Target, a STAS domain-containing protein from Acetobacteraceae: MAEAVQGGSPLISLPQRLDTSAAAELKALLLEETGAAEGAVPLLDASEVDYVGGLCLQLLLASGLKVGPCSEKAAEAFALFGVQQQLLEAMDEKESRHDG

Starting antibody Fv, with each chain numbered sequentially: VH: QVQLVQSGAEVKKPGSSVKVSCKASGGTSEQYAISWVRQAPGQGLEWMGGIYFDDGFTNYAQKFQGRVTITADESTSTAYMELSSLRSEDTAVYYCARATLKIPFFAFWGQGTLVTVSS VL: DIVMTQSPDSLAVSLGERATINCKSSQSLLDSYSQKNFLAWYQQKPGQPPKLLIYWASTRASGVPDRFSGSGSGTDFTLTISSLQAEDVAVYYCQQTYSLPHTFGQGTKVEIK

Folding the sequences together gives this model.
């Protein structure tokens, strides 16, 4: 169950290991949490993730969700496959808007 | 020390397929990816796709989707790239290259494999 | 696709003088979480595979002479060869690894004037 910890966006806590054995549970988690979050698009919390396998990566990409908090190991995995723009980019346009 | 050794040059007819191998030696237990990059004569570098060695997950550039298949045999530390339905514009040197978690850029390259497609 | 554009296409520099190559990306390569730019520079000599020179925009790869340096952030990057030597005659490529497909600049040929 996601809990909001930053700036009003709900967070979906990801399990520590996103390997093949975690894929079914991850898919169920992503479907349930996106279905419940009416009005506010949740962010993924990858702060405790220490491994990302390809199947779980596909599930994250397919979810359409962005990563908020992110561990160094998760960020390195996203970079290894070159998907950090798809997963980490969404907040720059909205959160960087300031007008003097 | 990491070395990537590729299979030898090939001459192919249009419409056929080619399969190039890339054997890694001196590797590490860290997660790594093998990418395939080609270079047509006198032209620049073009990424085709890659494979994540840990679980065999692959990504392909859209231009090659449906024609390229990248596989790996972990027991021999060898990656393979197969390109089907060859055309004359597929004439190029095909390189394999390795990236790791710590350096997600191509720090190590194979020697290249020339594939010539002609009638 | 992120388009990588190098300038100039070719460059002639006297031995011992500075060579400067620019690379511009169509989108920012700066990752906000790591604060790293996902840009690399490669050197390629005739008949050889490319060789990694610089990664994360400014980090020199192992074994690369200190006359090679990289700078820039976001969309604008520069490779500098502070004192060109004869063995530096090559084509130089920038590359982004921020997004799939990974893309390269068109290359810059460096020659001795």
């Amino acid at each position: 169950m996601a809990e909001a910890v930053q700036g009003g966006s709900p967070l979906i806590s990801l399990p520590q290991r996103l390997d093949t054995s975690a894929a079914a549970e991850l898919k169920a988690l992503l479907l349930e949490e996106t279905g419940a979050a009416e009005g506010a698009v949740p962010l993924l919390d990858a702060s405790e993730v220490d491994y990302v396998g390809g199947l779980c990566l596909q599930l994250l990409l397919a979810s359409g969700l962005k990563v908020g908090p992110c561990s160094e190991k998760a960020a390195e995995a996203f970079a290894l496959f070159g998907v950090q723009q798809q997963l980490l980019e969404a907040m720059d346009e909205k959160e960087s808007r300031h007008d003097g | 020390q990491v070395q990537l050794v590729q299979s030898g040059a090939e001459v192919k007819k249009p419409g056929s397929s080619v399969k190039v191998s890339c054997k890694a030696s001196g590797g590490t237990s860290e997660q790594y990816a093998i990418s395939w990059v080609r270079q047509a004569p006198g032209q620049g570098l073009e990424w085709m796709g890659g494979i994540y060695f840990d679980d065999g997950f692959t990504n392909y550039a859209q231009k090659f989707q449906g024609r390229v298949t990248i596989t790996a045999d972990e027991s021999t530390s060898t990656a393979y790239m197969e390109l089907s339905s060859l055309r004359s514009e597929d004439t190029a040197v095909y390189y394999c290259a390795r990236a790791t978690l710590k350096i997600p850029f191509f720090a190590f390259w194979g020697q290249g494999t020339l594939v010539t497609v002609s009638s | 696709d992120i388009v990588m554009t190098q300038s100039p296409d070719s460059l002639a520099v006297s031995l011992g003088e500075r060579a400067t190559i620019n690379c511009k990306s169509s989108q920012s390569l700066l990752d906000s979480y790591s604060q790293k730019n996902f840009l690399a520079w490669y050197q390629q000599k005739p008949g050889q595979p490319p060789k990694l020179l610089i990664y994360w925009a400014s980090t020199r790869a192992s074994g690369v002479p200190d006359r090679f340096s990289g700078s820039g952030s976001g969309t604008d990057f520069t490779l500098t060869i502070s004192s060109l030597q004869a063995e530096d005659v090559a084509v130089y490529y920038c590359q982004q690894t921020y997004s799939l497909p990974h893309t390269f600049g068109q290359g810059t040929k460096v020659e001795i004037k």

All structures and binding outcomes here were computed, not measured.

## Candidate 1: heavy Y52F

Applied to the starting design, heavy Y52F was predicted to be binding-neutral. Both rings lay against target L80 and F81, suggesting that the tyrosine hydroxyl added little. The starting design remained the working design.

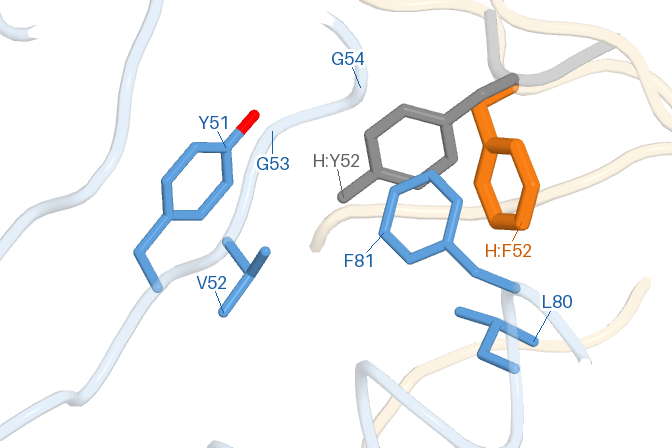
Heavy Y52F near target L80 and F81, with the old side chain gray, the new one orange and target residues blue. Here and below, any dashes link polar atoms that lie close in one sampled model; the text goes by what most predictions agree on, which may be fewer bonds.

## Candidate 2: heavy P104L, light F38L

The expected effect of heavy P104L with light F38L on affinity was detrimental. The proline had grazed target A79 and L80, while the phenylalanine had rested against target A79 and Q84. The variant could not be placed reliably, leaving the cause uncertain, and was dropped.

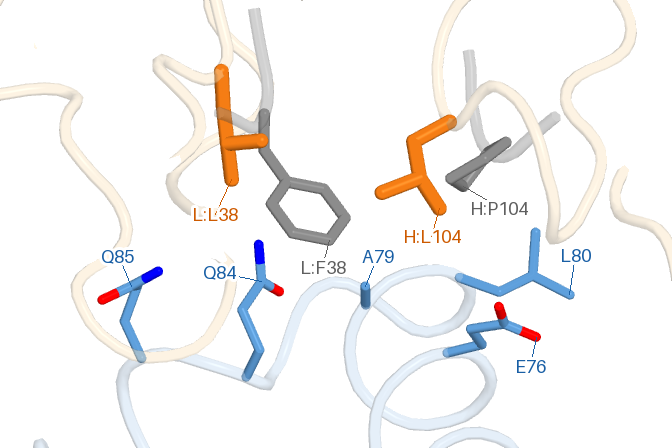
Heavy P104L and light F38L near target A79, L80 and Q84.

## Candidate 3: light D31W, light H102Y

The light D31W and H102Y variant was modelled as a weaker binder than the working design. The original residues had only brushed target Q84 and G82, respectively. Larger rings may have crowded the interface, but no dependable binding geometry emerged to show this. Neither change was kept.

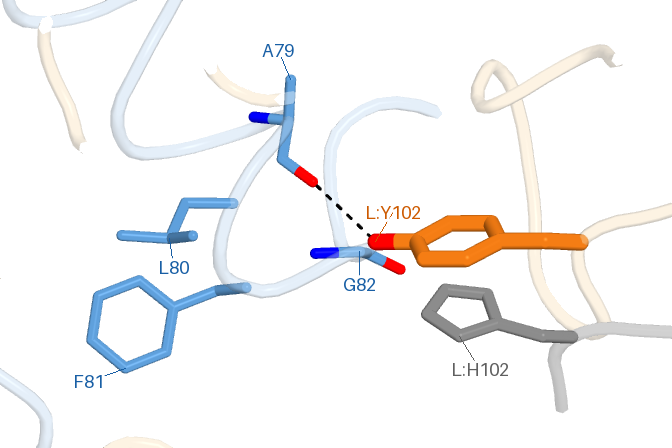
Light H102Y near target F81 and G82.

## Candidate 4: light Y98H

Light Y98H left predicted binding about the same. Tyrosine had leaned on target Q84 and Q85; histidine kept the Q85 contact and hydrogen-bonded to Q84 through its own backbone. The large ring seemed dispensable, but the working design stood.

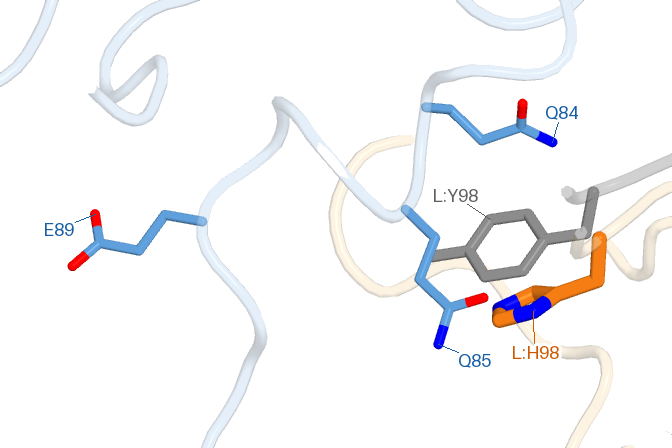
Light Y98H near target Q84 and Q85.

## Candidate 5: heavy D55T, light H102T

Heavy D55T with light H102T was computed to be strongly detrimental to affinity. The aspartate had accepted a hydrogen bond from the target G54 backbone, whereas the histidine had scarcely reached target G82. Losing that bond was a plausible cause, but the variant had no reliable placement and neither change was tested alone. Both were discarded.

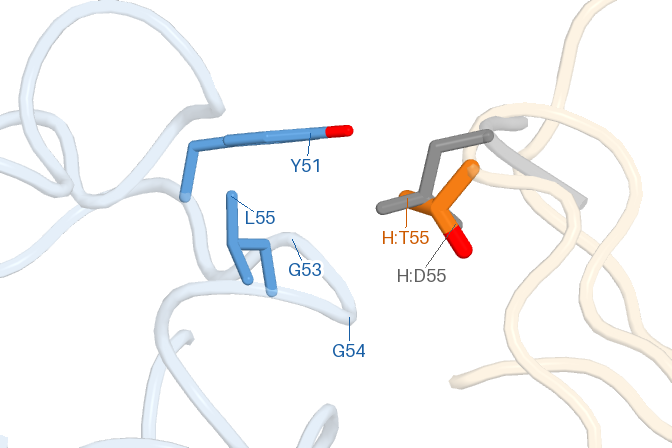
Heavy D55T near target G54, with the variant laid onto the earlier design's pose.

## Candidate 6: heavy L101A, light Y98N

The heavy L101A and light Y98N variant was a stronger predicted binder and became the working design. Alanine kept leucine's contact with target E76 but gave up A77 and L80. Asparagine stayed against target Q85 and hydrogen-bonded to Q84 through both backbone and side chain, although light Q27 lost its bond to target Q85. A small amide may have suited these glutamines, but either change could have produced the gain.

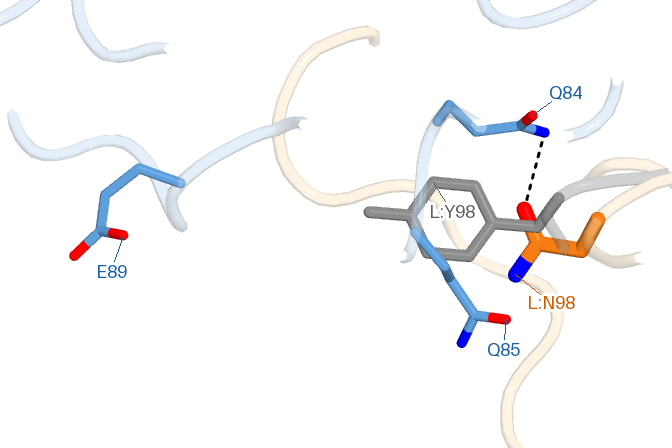
Light Y98N near target Q84 and Q85.

## Candidate 7: heavy Y52E, light N98L

Together, heavy Y52E and light N98L were predicted to disfavor binding. In the working design, the tyrosine touched target L80 and F81 and hydrogen-bonded to the L80 backbone; glutamate retained only F81. Leucine sat against target Q84 and Q85 without asparagine's hydrogen bonds. A charge on a nonpolar patch and a hydrocarbon among amides both looked mismatched, and the pair was dropped.

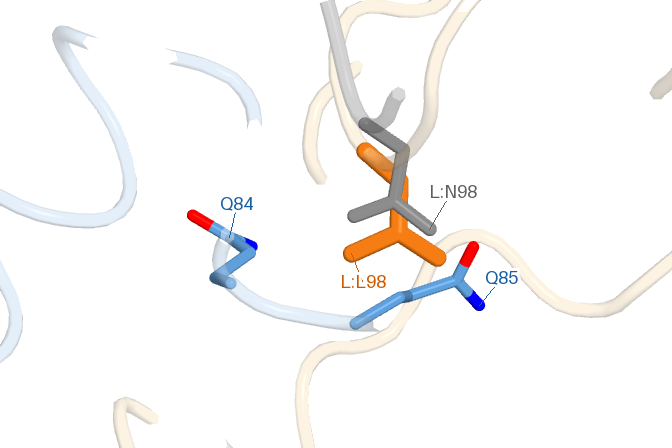
Light N98L near target Q84 and Q85.

## Candidate 8: heavy D55Y, light Y33T

The modelled effect of heavy D55Y with light Y33T on affinity was detrimental. Heavy Y55 lay against target G54 and L55, and heavy D54 took over the bond to the G54 backbone. Light Y33 had spanned target C70, A75, L88 and M91 and hydrogen-bonded to the C70 backbone; threonine reached only L88. Heavy K102 also lost its salt bridge to target E76. These losses probably outweighed the new contacts, and neither change was retained.

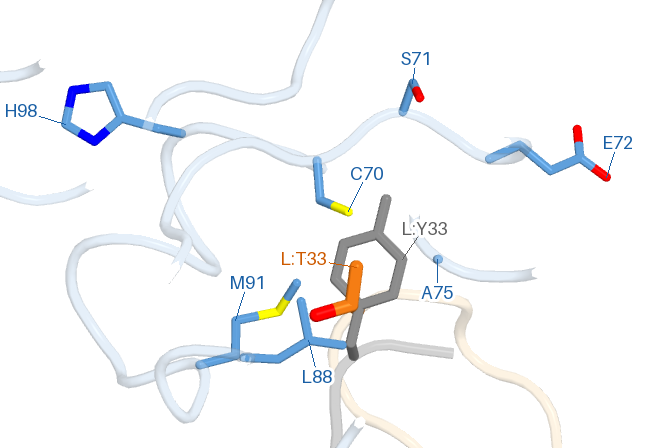
Light Y33T near target C70, A75, L88 and M91.

## Candidate 9: heavy P104L, light S99K

The heavy P104L and light S99K variant was expected to bind more weakly and was set aside. Leucine met target A79 and L80 more fully than proline had, while lysine exchanged serine's faint touch on target G82 and Q85 for no stable contact. The contacts did not explain the decline, though proline may have helped shape the loop.

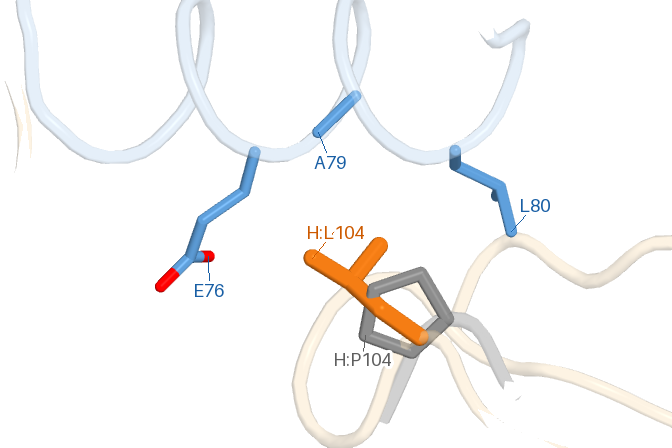
Heavy P104L near target A79 and L80.

## Candidate 10: light D31L

Light D31L favored binding in the prediction and joined the working design. Aspartate had hardly reached target Q84, whereas leucine settled against Q84 and E89. Light S32 gained hydrogen bonds to target E89 and light F38 gained contact with target Q84, although light N98 lost its bonds to that glutamine. Removing a negative charge near a glutamate plausibly let the loop approach.

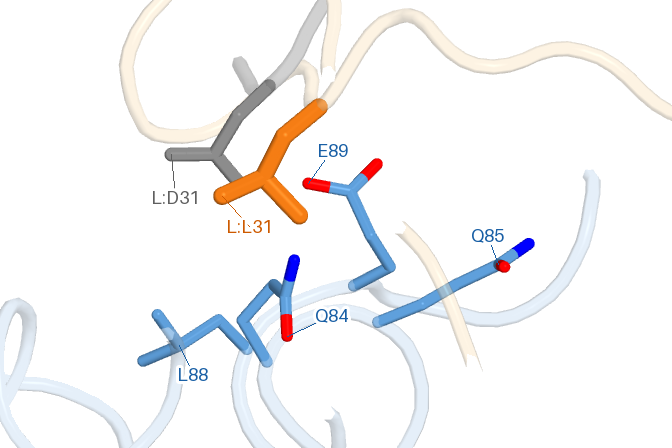
Light D31L near target Q84, L88 and E89.

## Candidate 11: light T97S

No effect on affinity was expected from light T97S. Both residues hydrogen-bonded to target Q84 through their backbone, so threonine's methyl group seemed unimportant. The working design kept threonine.

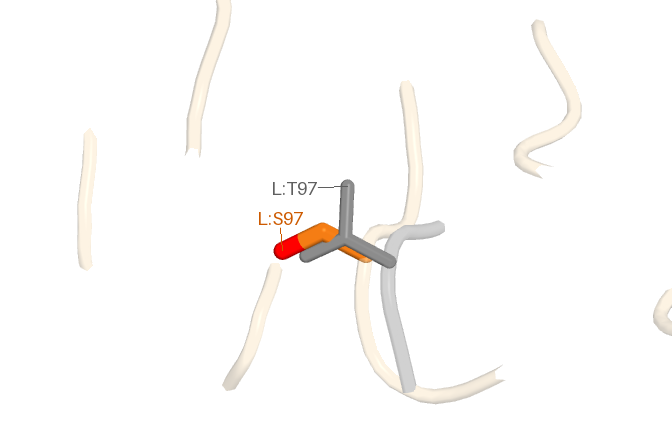
Light T97S, with no target residue close enough to be drawn.

## Candidate 12: heavy Q31R, heavy Y52M

The heavy Q31R and Y52M variant was computed to be a stronger binder and became the working design. Arginine preserved glutamine's contact with target L80 and its bond to the V52 backbone, adding contacts with Y51 and F81 and a hydrogen bond to Y51. Methionine covered target L80 and F81, as tyrosine had. Heavy N59 gained a bond to the target F81 backbone, while heavy A101 left target E76. Arginine's reach and methionine's flexibility may both have helped.

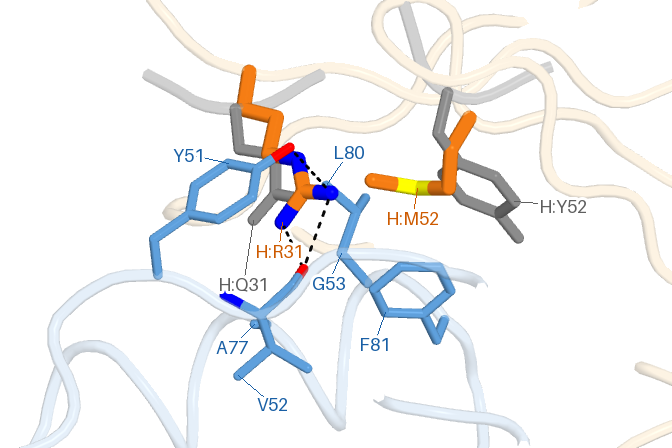
Heavy Q31R and Y52M near target Y51, V52, L80 and F81.

## Candidate 13: light L30F, light S99K

Light L30F with S99K was binding-neutral in the model and was not adopted. Phenylalanine lost leucine's marginal contact with target E89, and light S32 lost its bonds there. Lysine lay along target Q85, which serine had only skimmed. The gain and losses may have offset each other.

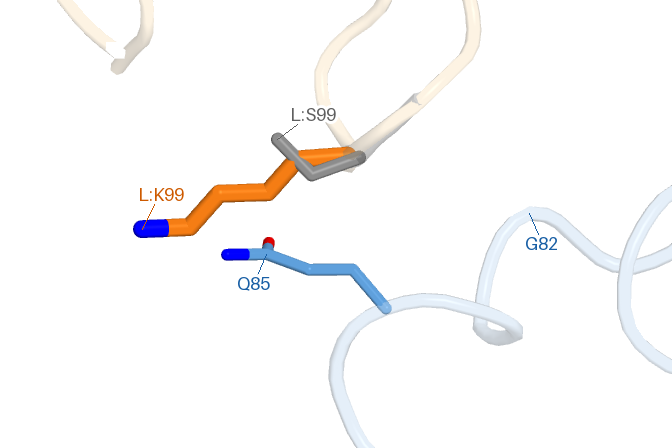
Light S99K near target G82 and Q85.

## Candidate 14: light N98L, light L100F

The predicted effect of light N98L with L100F on affinity was severely detrimental. Light L98 touched target Q84 as well as Q85, but F100 barely met target G82, where leucine had fitted closely. Heavy N59 lost its bond to target F81, and the hold of light L31 and S32 on target E89 loosened. A bulky ring may have displaced its neighbors, though N98L had also appeared in an earlier weaker candidate. Both changes were rejected.

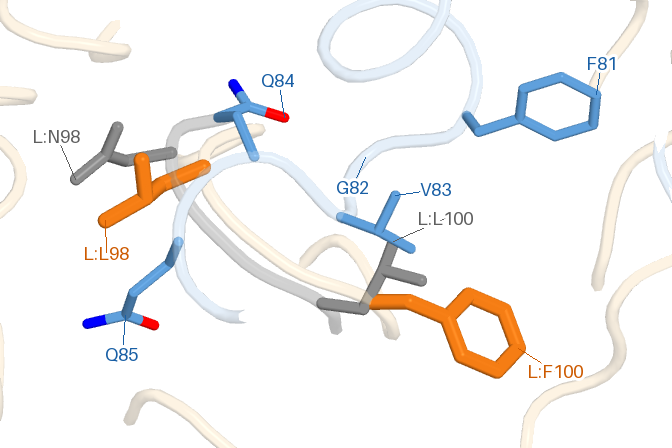
Light N98L and L100F near target G82, Q84 and Q85.

## Candidate 15: heavy F57E, light L31V

The heavy F57E and light L31V variant was a much weaker predicted binder and was dropped. Phenylalanine had covered target G54, Q58 and F81; glutamate touched only G54 and L55. Leucine had reached target Q84, L88 and E89; valine kept only Q84. Heavy R31 and N59 also lost target F81. New hydrogen bonds from light Q27 and N98 to the target's glutamines apparently could not replace the lost packing.

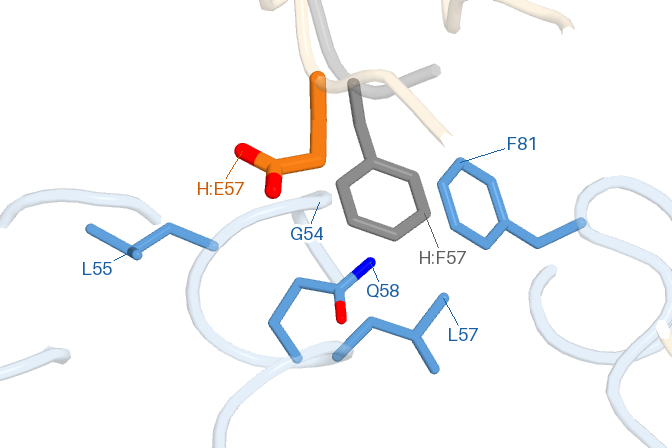
Heavy F57E near target G54, L55, Q58 and F81.

## What the predictions favored

Candidate 12 was the best overall, carrying heavy Q31R, Y52M and L101A with light D31L and Y98N. It was predicted to bind far better than the starting design, with a confidently modelled interface.

Final sequences: VH: QVQLVQSGAEVKKPGSSVKVSCKASGGTSERYAISWVRQAPGQGLEWMGGIMFDDGFTNYAQKFQGRVTITADESTSTAYMELSSLRSEDTAVYYCARATAKIPFFAFWGQGTLVTVSS VL: DIVMTQSPDSLAVSLGERATINCKSSQSLLLSYSQKNFLAWYQQKPGQPPKLLIYWASTRASGVPDRFSGSGSGTDFTLTISSLQAEDVAVYYCQQTNSLPHTFGQGTKVEIK

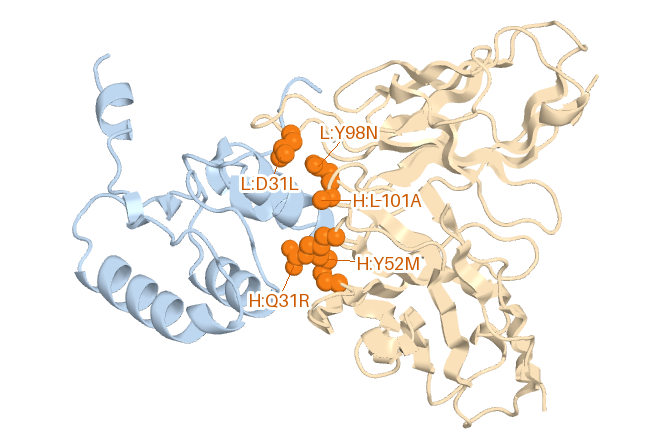
The final complex, with the target pale blue, the binder pale orange and side chains that differ from the start as orange spheres.

The predictions favored nonpolar cover over target L80 and F81, from methionine or an aromatic residue at heavy 52 and phenylalanine at heavy 57. Polar anchors surrounded this patch: the long heavy R31 reached target Y51 and V52, heavy D54 and D55 bonded to target Y51 and G54, and heavy K102 paired with target E72 and E76.

On the light chain, they favored leucine over aspartate at 31, the only gain traced to a single change, with S32 bonding to target E89. The best design also kept tyrosine at light 33 against target C70, A75 and L88, phenylalanine at light 38 against target A79 and Q84, a small polar residue at light 98 beside target Q85, and leucine at light 100 against target G82.

Tested only in pairs, and so less certain, the changes to avoid were glutamate at heavy 52 or 57, replacing heavy D55 or P104 or light H102, shrinking light L31, Y33 or F38, and placing tryptophan at light 31, leucine at light 98 or phenylalanine at light 100.